# A minibinder against the allosteric domain of LeuA

The target is the allosteric (dimerisation) domain of a 2-isopropylmalate synthase, LeuA, from Actinomycetota. The binders here have been neither made nor tested, so every structure and every effect on binding is a prediction.

Target sequence: MRSDSKGSTTISAQMLVGGKPRTLTGVGNGPIDAFVHALRNEFKVVFDVKDYVEHALSQGSEAMAVAYIEGADAEGNVRWGVGTDPSTITASLRAVLCAFERQGVAG

Starting design: FRHTLEVNIRLVSGGMVMNATIRTNGEGSIRQTFVDALDQMLEKISSEKRRERIREEYLRRFDEAFENGDDEAVIAMIIDAASQ

Predicted starting complex, target first:
Amino acid sequence: MRSDSKGSTTISAQMLVGGKPRTLTGVGNGPIDAFVHALRNEFKVVFDVKDYVEHALSQGSEAMAVAYIEGADAEGNVRWGVGTDPSTITASLRAVLCAFERQGVAG
Amino acid sequence: FRHTLEVNIRLVSGGMVMNATIRTNGEGSIRQTFVDALDQMLEKISSEKRRERIREEYLRRFDEAFENGDDEAVIAMIIDAASQ
């Protein structure tokens, strides 16, 4: 059965890990889901997003999005990540990476 | 991930393409997010002396919660400061 990608999101991320370039790919029902799948696929780990919170932070003429991700590992240990950016999507992806990094999974 | 990393993201959804660059520290720092929210909150206080006193107290409390690994307290403090 061919999956119709209506509403599907694909992410391709390029990152340096230990000085070596790596390409991460993932597909999900939105940017967060796709990025989480990309991280899981590349690092072969459990990373479960339990909650997502977002609000604006205004400063002068600029509006910033702040995103919070509650991430859990295979043992159920929770670490939150926080991300900021004018773009809601970018703030969310930063929060995902922050939570993932704080789990210590990749290193 | 304990090293500074730059992640270049290409995201495709419904024929739309978005590119983003994110970093694993500095820009995503939890403490820096609190500092930004706190400084925004403090702009509403006209007394420079009062602003500095409050800032020092909030940072001390934040740093204690963060060192203790109390993520729920840390997140709550950021959200509270940002909502002021």
């Amino acid at each position: 059965m061919r999956s119709d990608s209506k509403g599907s999101t694909t992410i391709s991320a390029q990152m340096l890990v230990g000085g070596k370039p790596r390409t991460l790919t993932g597909v999900g029902n939105g940017p967060i889901d796709a990025f989480v799948h990309a991280l899981r696929n590349e690092f072969k780990v459990v990373f479960d997003v339990k909650d997502y919170v977002e609000h604006a932070l205004s400063q002068g003429s600029e509006a910033m999005a702040v995103a919070y991700i509650e991430g859990a590992d295979a043992e159920g240990n929770v670490r939150w990540g926080v991300g900021t950016d004018p773009s809601t999507i970018t703030a969310s992806l930063r929060a995902v990476l922050c939570a993932f990094e704080r789990q210590g999974v990749a290193g | 991930f304990r090293h500074t990393l730059e992640v270049n993201i290409r995201l495709v959804s419904g024929g739309m393409v978005m590119n983003a660059t994110i970093r694993t520290n500095g820009e995503g720092s939890i403490r820096q997010t609190f500092v930004d929210a706190l400084d925004q909150m403090l702009e509403k206080i006209s007394s420079e002396k009062r602003r500095e006193r409050i800032r020092e107290e909030y940072l001390r409390r934040f740093d204690e919660a963060f060192e203790n690994g109390d993520d729920e307290a840390v997140i709550a403090m950021i959200i509270d400061a940002a909502s002021q």

The 84-residue binder uses two surfaces. Its strand 1 pairs with a target strand, with binder N8, R10 and V12 making backbone hydrogen bonds to target Q14, S12 and T10. Side chains from both binder strands, including I9 and I22, rest on a hydrophobic patch around target F35 and L93. Helices 1 and 3 cover target Y68, W80 and V82, and binder D71 forms a salt bridge with target R102. Each variant is built on the running best and compared with it.

## Strand 1 and the contacts near target W80

The first variant combines L5->Q and I30->V. Binder L5 only grazes target M15, L16 and V17, while I30 packs against target V82, C98 and R102. The result is a much poorer predicted binder. Q5 hydrogen-bonds to the backbone of target L16, V30 trades V82 and C98 for W80, and binder D71 loses its salt bridge. Either substitution could be responsible, since both reduce hydrophobic surface.

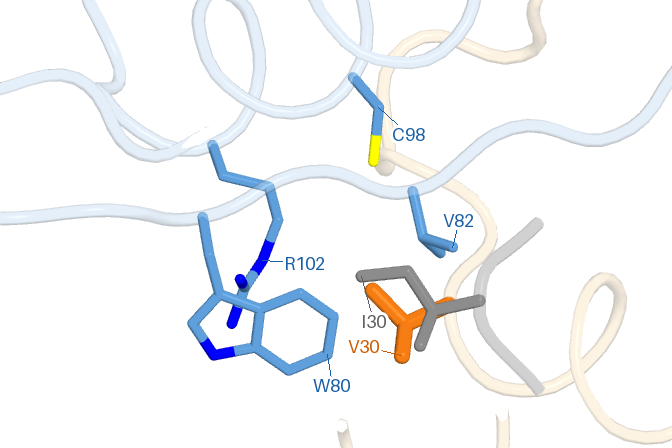
I30->V beside target W80, V82, C98 and R102, with the old side chain gray, the new one orange and target residues blue. Each close-up shows one of several predicted models, with close polar atoms joined by dashes; a bond that most other predictions lack is treated as absent in the text.

Next come E6->S, which lies loosely along target Q14 to L16, and L11->M, where leucine rests on target P31. This too is a far poorer predicted binder. S6 stays peripheral, and M11 adds target T9 and I11. The contacts do not explain the drop.

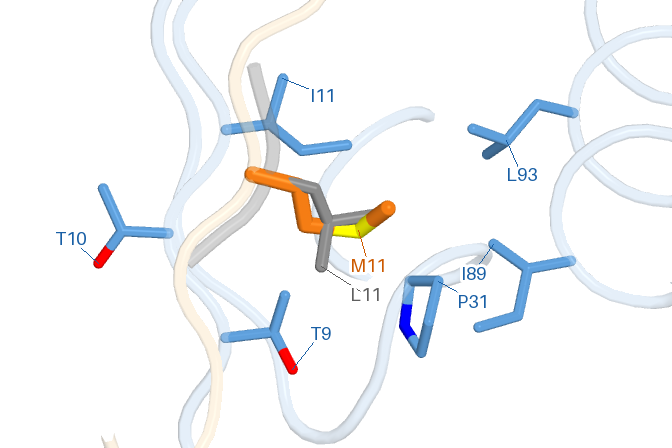
L11->M with target T9, T10, I11, P31, I89 and L93.

S13->F replaces a hydrogen bond donor to target T9, and I75->V shortens a side chain lying on target Y68 and W80. The variant is about as good a predicted binder as the start, which remains the running best. F13 gives up the hydrogen bond but packs on target T9 and I89, perhaps an even exchange, and V75 keeps both aromatic partners.

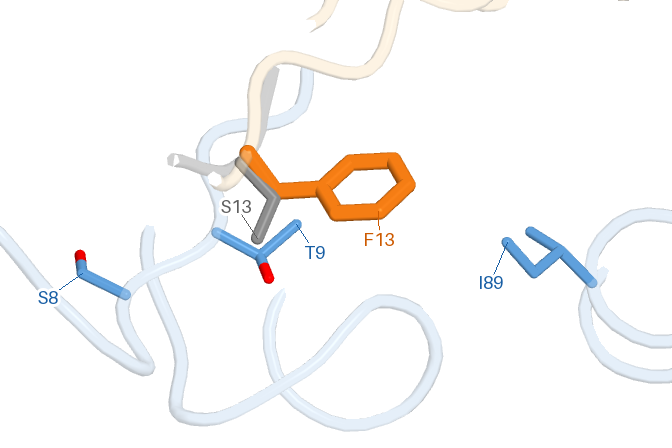
S13->F with target S8, T9 and I89.

L11->T and S13->Q change the binder's contacts with target P31 and T9 together. They yield a poorer predicted binder. Both new side chains merely brush the target's N-terminal stretch, so this end of the strand probably loses its hold, with no new packing to replace it.

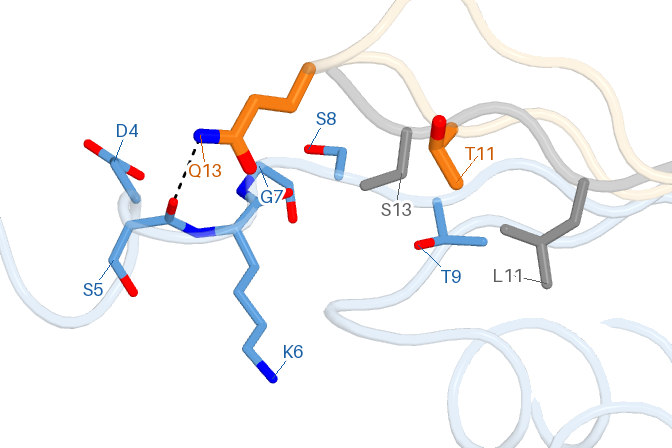
L11->T and S13->Q near target D4, S5, K6, G7, S8 and T9, with the old binder superposed on the new pose.

## The helical face and the paired strand

S29->E and V74->M alter two helix positions that have no lasting contact with the target. The variant is a better predicted binder and becomes the running best. E29 forms a salt bridge with target R94 and a hydrogen bond to the backbone of T84, while M74 just reaches target R102. The glutamate's new polar contacts are the likelier cause, though it is not tested alone.

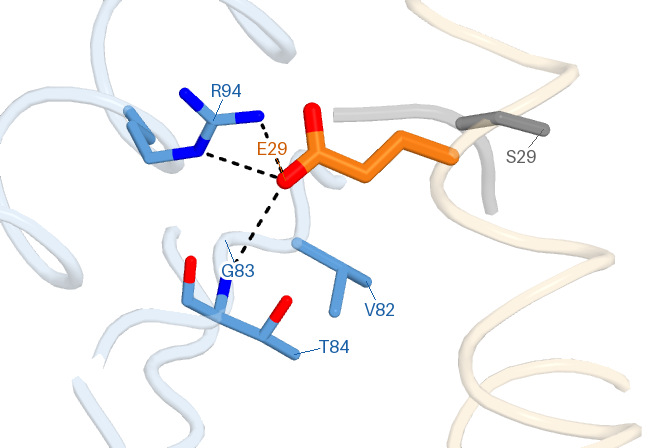
S29->E with target V82, G83, T84 and R94.

In this running best, binder L5 packs on target L97 and E101, and I75 on target Y68 and W80. With L5->I and I75->L, the design is a much poorer predicted binder. Both keep their partners, and I5 adds target M15. Contacts give no explanation, but moving a side chain's branch point may spoil a close fit.

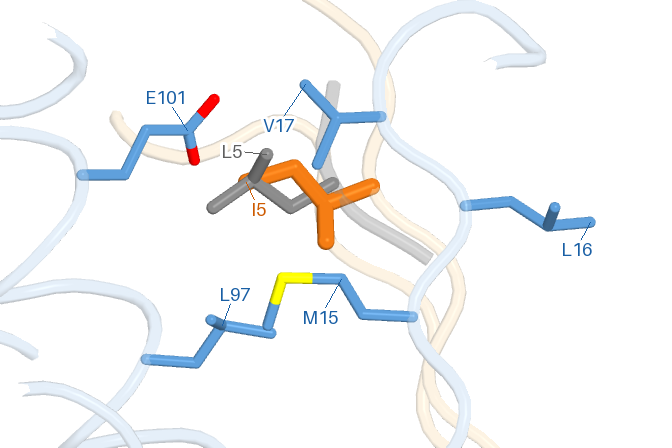
L5->I with target M15, L16, V17, L97 and E101.

V7->G removes a side chain from target M15 and L97, and L11->F enlarges one on target I11 and P31. A poorer predicted binder results. F11 reaches further, to target T9, I89 and L93, while G7 hardly touches anything. Glycine may loosen the paired strand, or the ring may crowd its site.

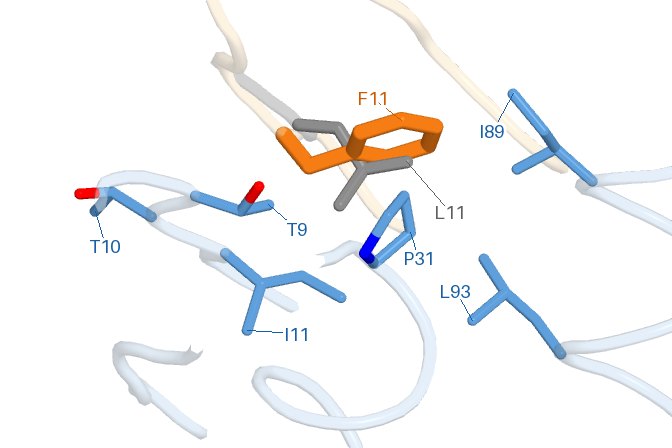
L11->F with target T9, T10, I11, P31, I89 and L93.

E27->K reverses the charge of a residue salt-bridged to target R102, and A82->V enlarges one that skims target H55 and L57. This is a far poorer predicted binder. K27 has no stable contact, and V82 of the binder packs on target H55. A positive charge near the arginine is a plausible cost, as is added bulk at position 82.

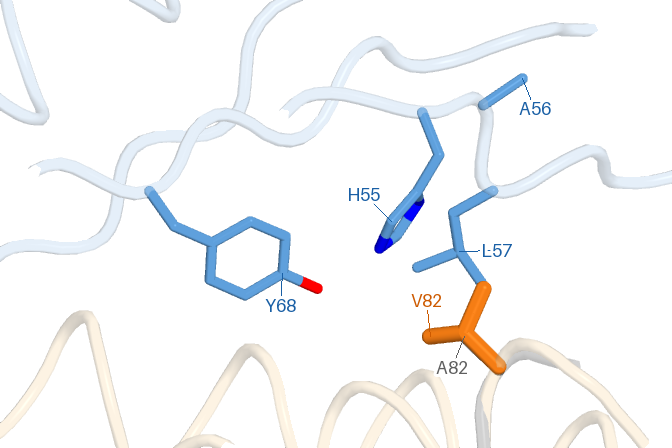
A82->V with target H55, A56, L57 and Y68.

The next variant carries T4->W, I30->L and E72->M. Binder T4 grazes target L16 and E101, I30 packs on target V82, C98 and R102, and E72 hydrogen-bonds to target W80 while lying near the like charge of E70. It is neither a better nor a poorer predicted binder, and is not kept. W4 finds no partner, L30 retains V82 and R102, and M72 packs on W80. Binder E27 loses its salt bridge, so gains and losses may cancel.

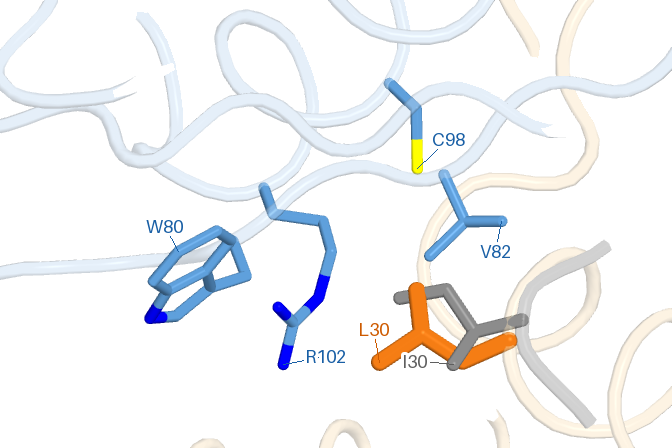
I30->L with target W80, V82, C98 and R102.

## Around target M15 and the L57 strand

V7->A trims the contact with target M15 and L97. It comes with Q40->N, where glutamine packs on target L57 and hydrogen-bonds to the backbone of S58. Together they make a better predicted binder, the new running best. A7 still touches M15, and N40 keeps the hydrogen bond. The contacts alone do not account for the gain, though shorter side chains may let the surfaces settle together. Unlike glycine, alanine keeps a methyl group against the target.

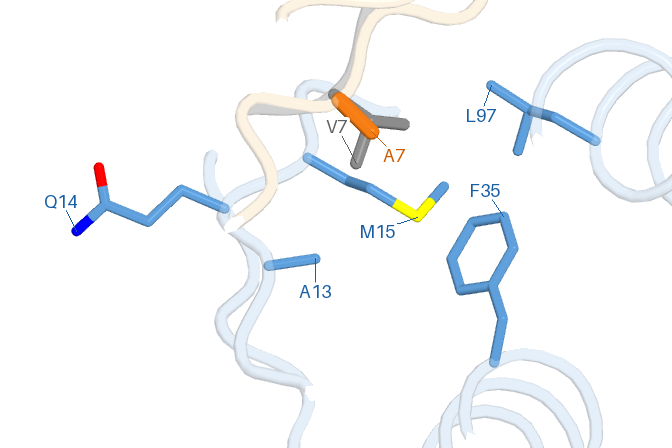
V7->A with target A13, Q14, M15, F35 and L97.

V12->I, R23->Y and D36->V follow. Binder V12 pairs with target T10 through the backbone, R23 makes a backbone hydrogen bond with target R94, and D36 hydrogen-bonds to target Q59. Again the variant is a better predicted binder, and all three are carried forward. I12 preserves the pairing, Y23 only skims target R94 and L97, and V36 packs on target L57 and Q59. Replacing a charge with a nonpolar group beside L57 may help, but the credit cannot be divided.

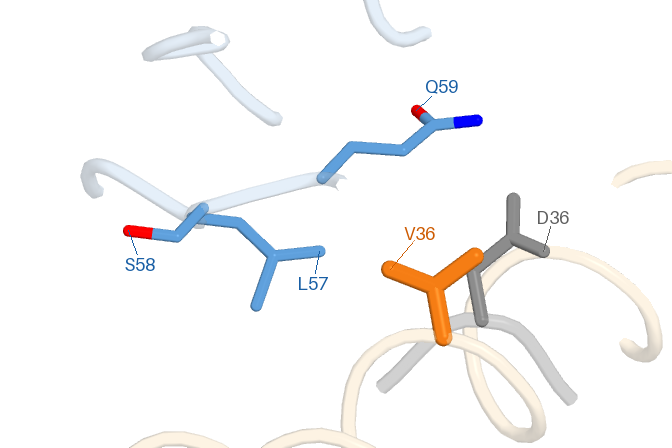
D36->V with target L57, S58 and Q59.

## Target W80 and the helix from L97 to R102

Binder D71 now packs on target R79 and W80, hydrogen-bonds to the W80 backbone and pairs with R102. D71->Y is combined with I75->L, on target Y68 and W80. The outcome is a much poorer predicted binder. L75 keeps its partners, while Y71 lies against W80 and R102 with neither polar interaction. That loss is a likely cause, although I75->L has also appeared in an earlier large drop.

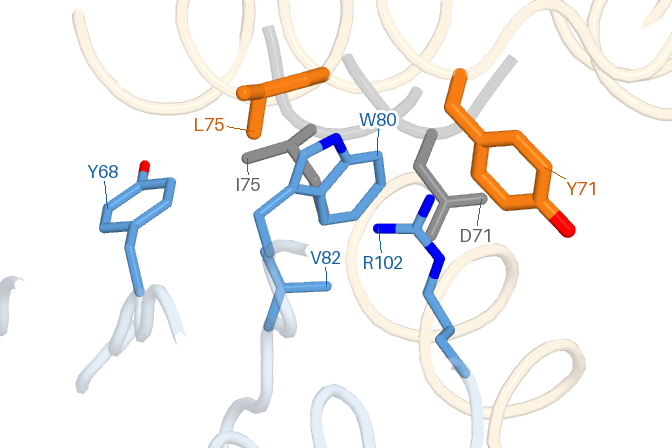
D71->Y and I75->L with target Y68, W80, V82 and R102, with the old binder superposed on the new pose.

Another variant pairs D71->Y, at the same polar site, with L5->I, where leucine now spans target M15, V17, L97 and E101. It is also a far poorer predicted binder. I5 no longer reaches V17, and Y71 again lacks the hydrogen bond and salt bridge. Both changes may contribute.

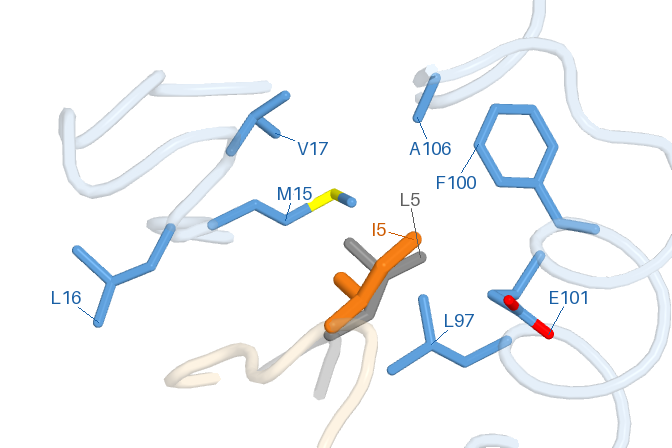
L5->I with target M15, L16, V17, L97, F100, E101 and A106.

T24->Y enlarges a residue seated on target L97, C98 and E101, and A37->L one that barely meets target L57. The pair gives a much poorer predicted binder. Y24 adds a hydrogen bond to E101, and L37 packs on target L57 and T84. However, binder L5 comes away from L97 and E101, and binder I9 from F35, which suggests that the extra bulk displaces existing packing.

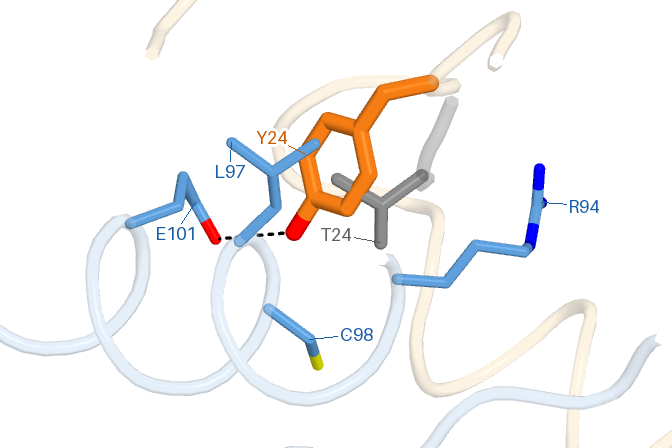
T24->Y with target R94, L97, C98 and E101.

## The interface edges and strand side chains

E27->A, I78->L and A82->L change the binder's salt bridge to target R102, its packing on target Y68 and its light contact with target H55 and L57. This variant is a poorer predicted binder. A27 barely reaches R102, L78 adds target V82, and L82 spreads over target H55, L57, V66 and Y68. Binder I75 loses Y68, so the leucines may rearrange helix 3 unfavorably.

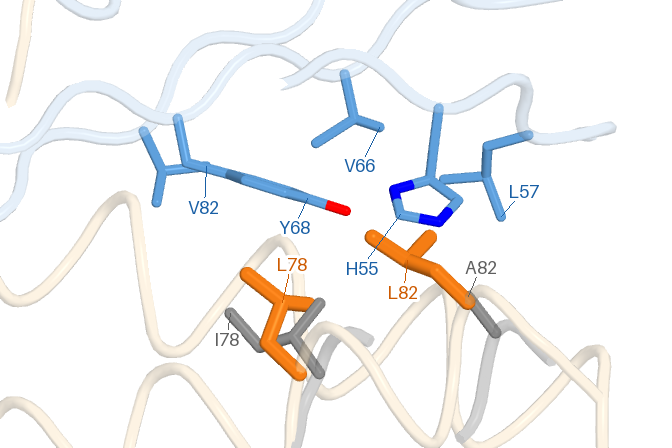
A82->L and I78->L with target H55, L57, V66, Y68 and V82.

N8->S alters a residue paired through its backbone with target Q14, and E27->H again removes the acid facing target R102. As a predicted binder the variant is on a par with the running best, which stays. S8 keeps the pairing, which needs no particular side chain. H27 scarcely touches R102, so this salt bridge appears dispensable, and its loss alone is unlikely to explain the lysine and alanine variants.

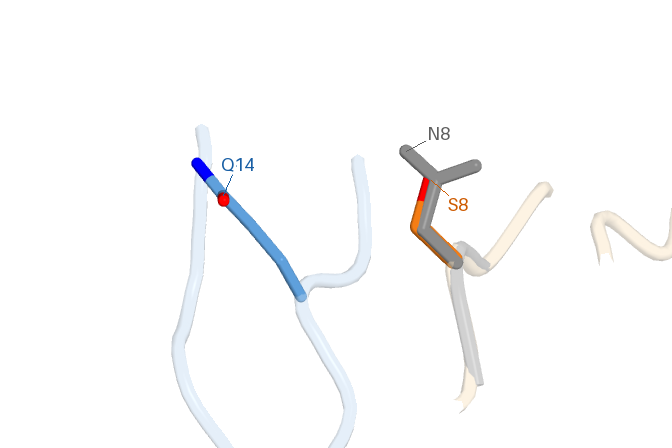
N8->S with target Q14.

T24->L, on target L97, C98 and E101, is tried with D71->Y, which takes the aspartate from target R79, W80 and R102. The design is a far poorer predicted binder. L24 keeps the threonine's partners, but Y71 retains only packing on R102, and binder I22 leaves target F35. Every variant with Y71 drops sharply, which points to a need for the aspartate, though bulk at position 24 may add to the cost.

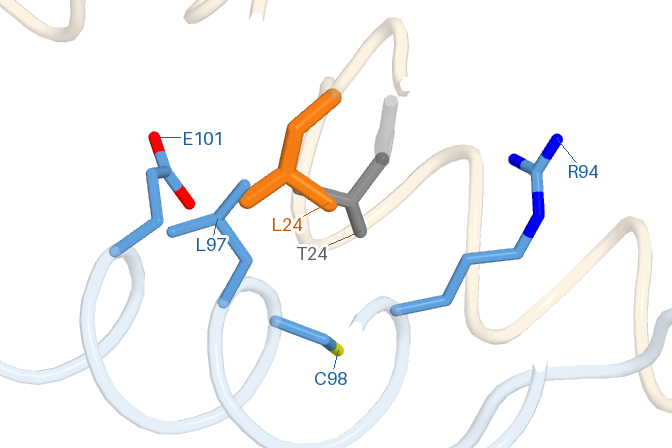
T24->L with target R94, L97, C98 and E101.

L5->I, on target M15, V17, L97 and E101, is combined with I12->V, which restores the starting residue opposite target T10. They produce a poorer predicted binder. V12 keeps the backbone pairing, while I5 loses M15 and V17. Leucine probably fits this site better, as all variants that replace it fare worse, although none does so alone.

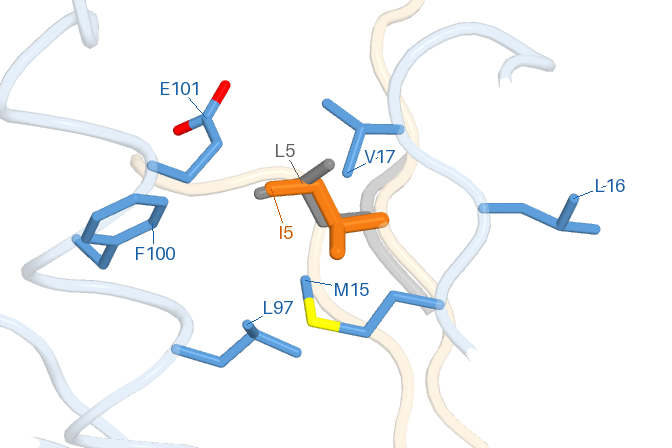
L5->I with target M15, L16, V17, L97, F100 and E101.

## What the target favors

The best design overall carries V7->A, V12->I, R23->Y, S29->E, D36->V, Q40->N and V74->M. It is a much better predicted binder than the start, with a confidently modelled interface.

Final design: FRHTLEANIRLISGGMVMNATIYTNGEGEIRQTFVVALDNMLEKISSEKRRERIREEYLRRFDEAFENGDDEAMIAMIIDAASQ

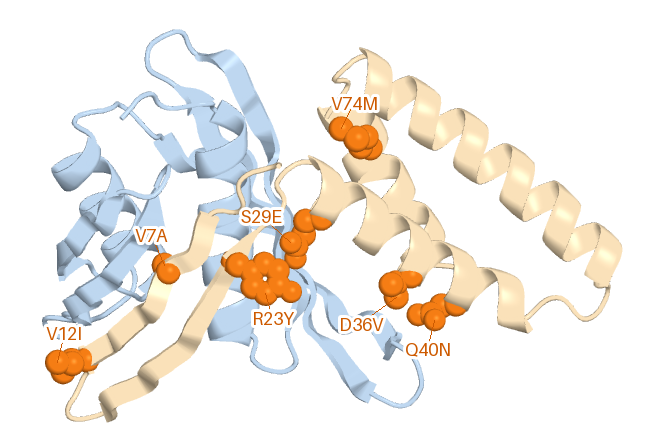
The final complex, with the target pale blue, the binder pale orange and side chains that differ from the start shown as orange spheres.

The predictions favor a binder strand paired with target T10, S12 and Q14, backed by hydrophobic side chains of modest size. On the binder these are leucine at 5 against target M15, V17 and L97, alanine at 7, isoleucine at 9 and 22 against target F35, and leucine at 11 against target P31. Threonine seems sufficient at 24.

On the helical face, they favor aspartate at binder position 71 between target W80 and R102, and branched aliphatic residues at 30, 75 and 78 over target V82, W80 and Y68. Valine at 36 and asparagine at 40 suit the target's L57 to Q59 stretch. Glutamate at 29 arrives with a gain, though its contacts are not among the steady ones in the final model.

Binder positions 8, 13 and 27 tolerate some change. The predictions argue against tyrosine at 71, replacing either L5 or L11, glycine at 7, lysine at 27, leucine at 75, and larger residues at 24, 37 or 82. Each warning rests on combined substitutions, and the repeated ones, at 5, 11 and 71, deserve the most weight.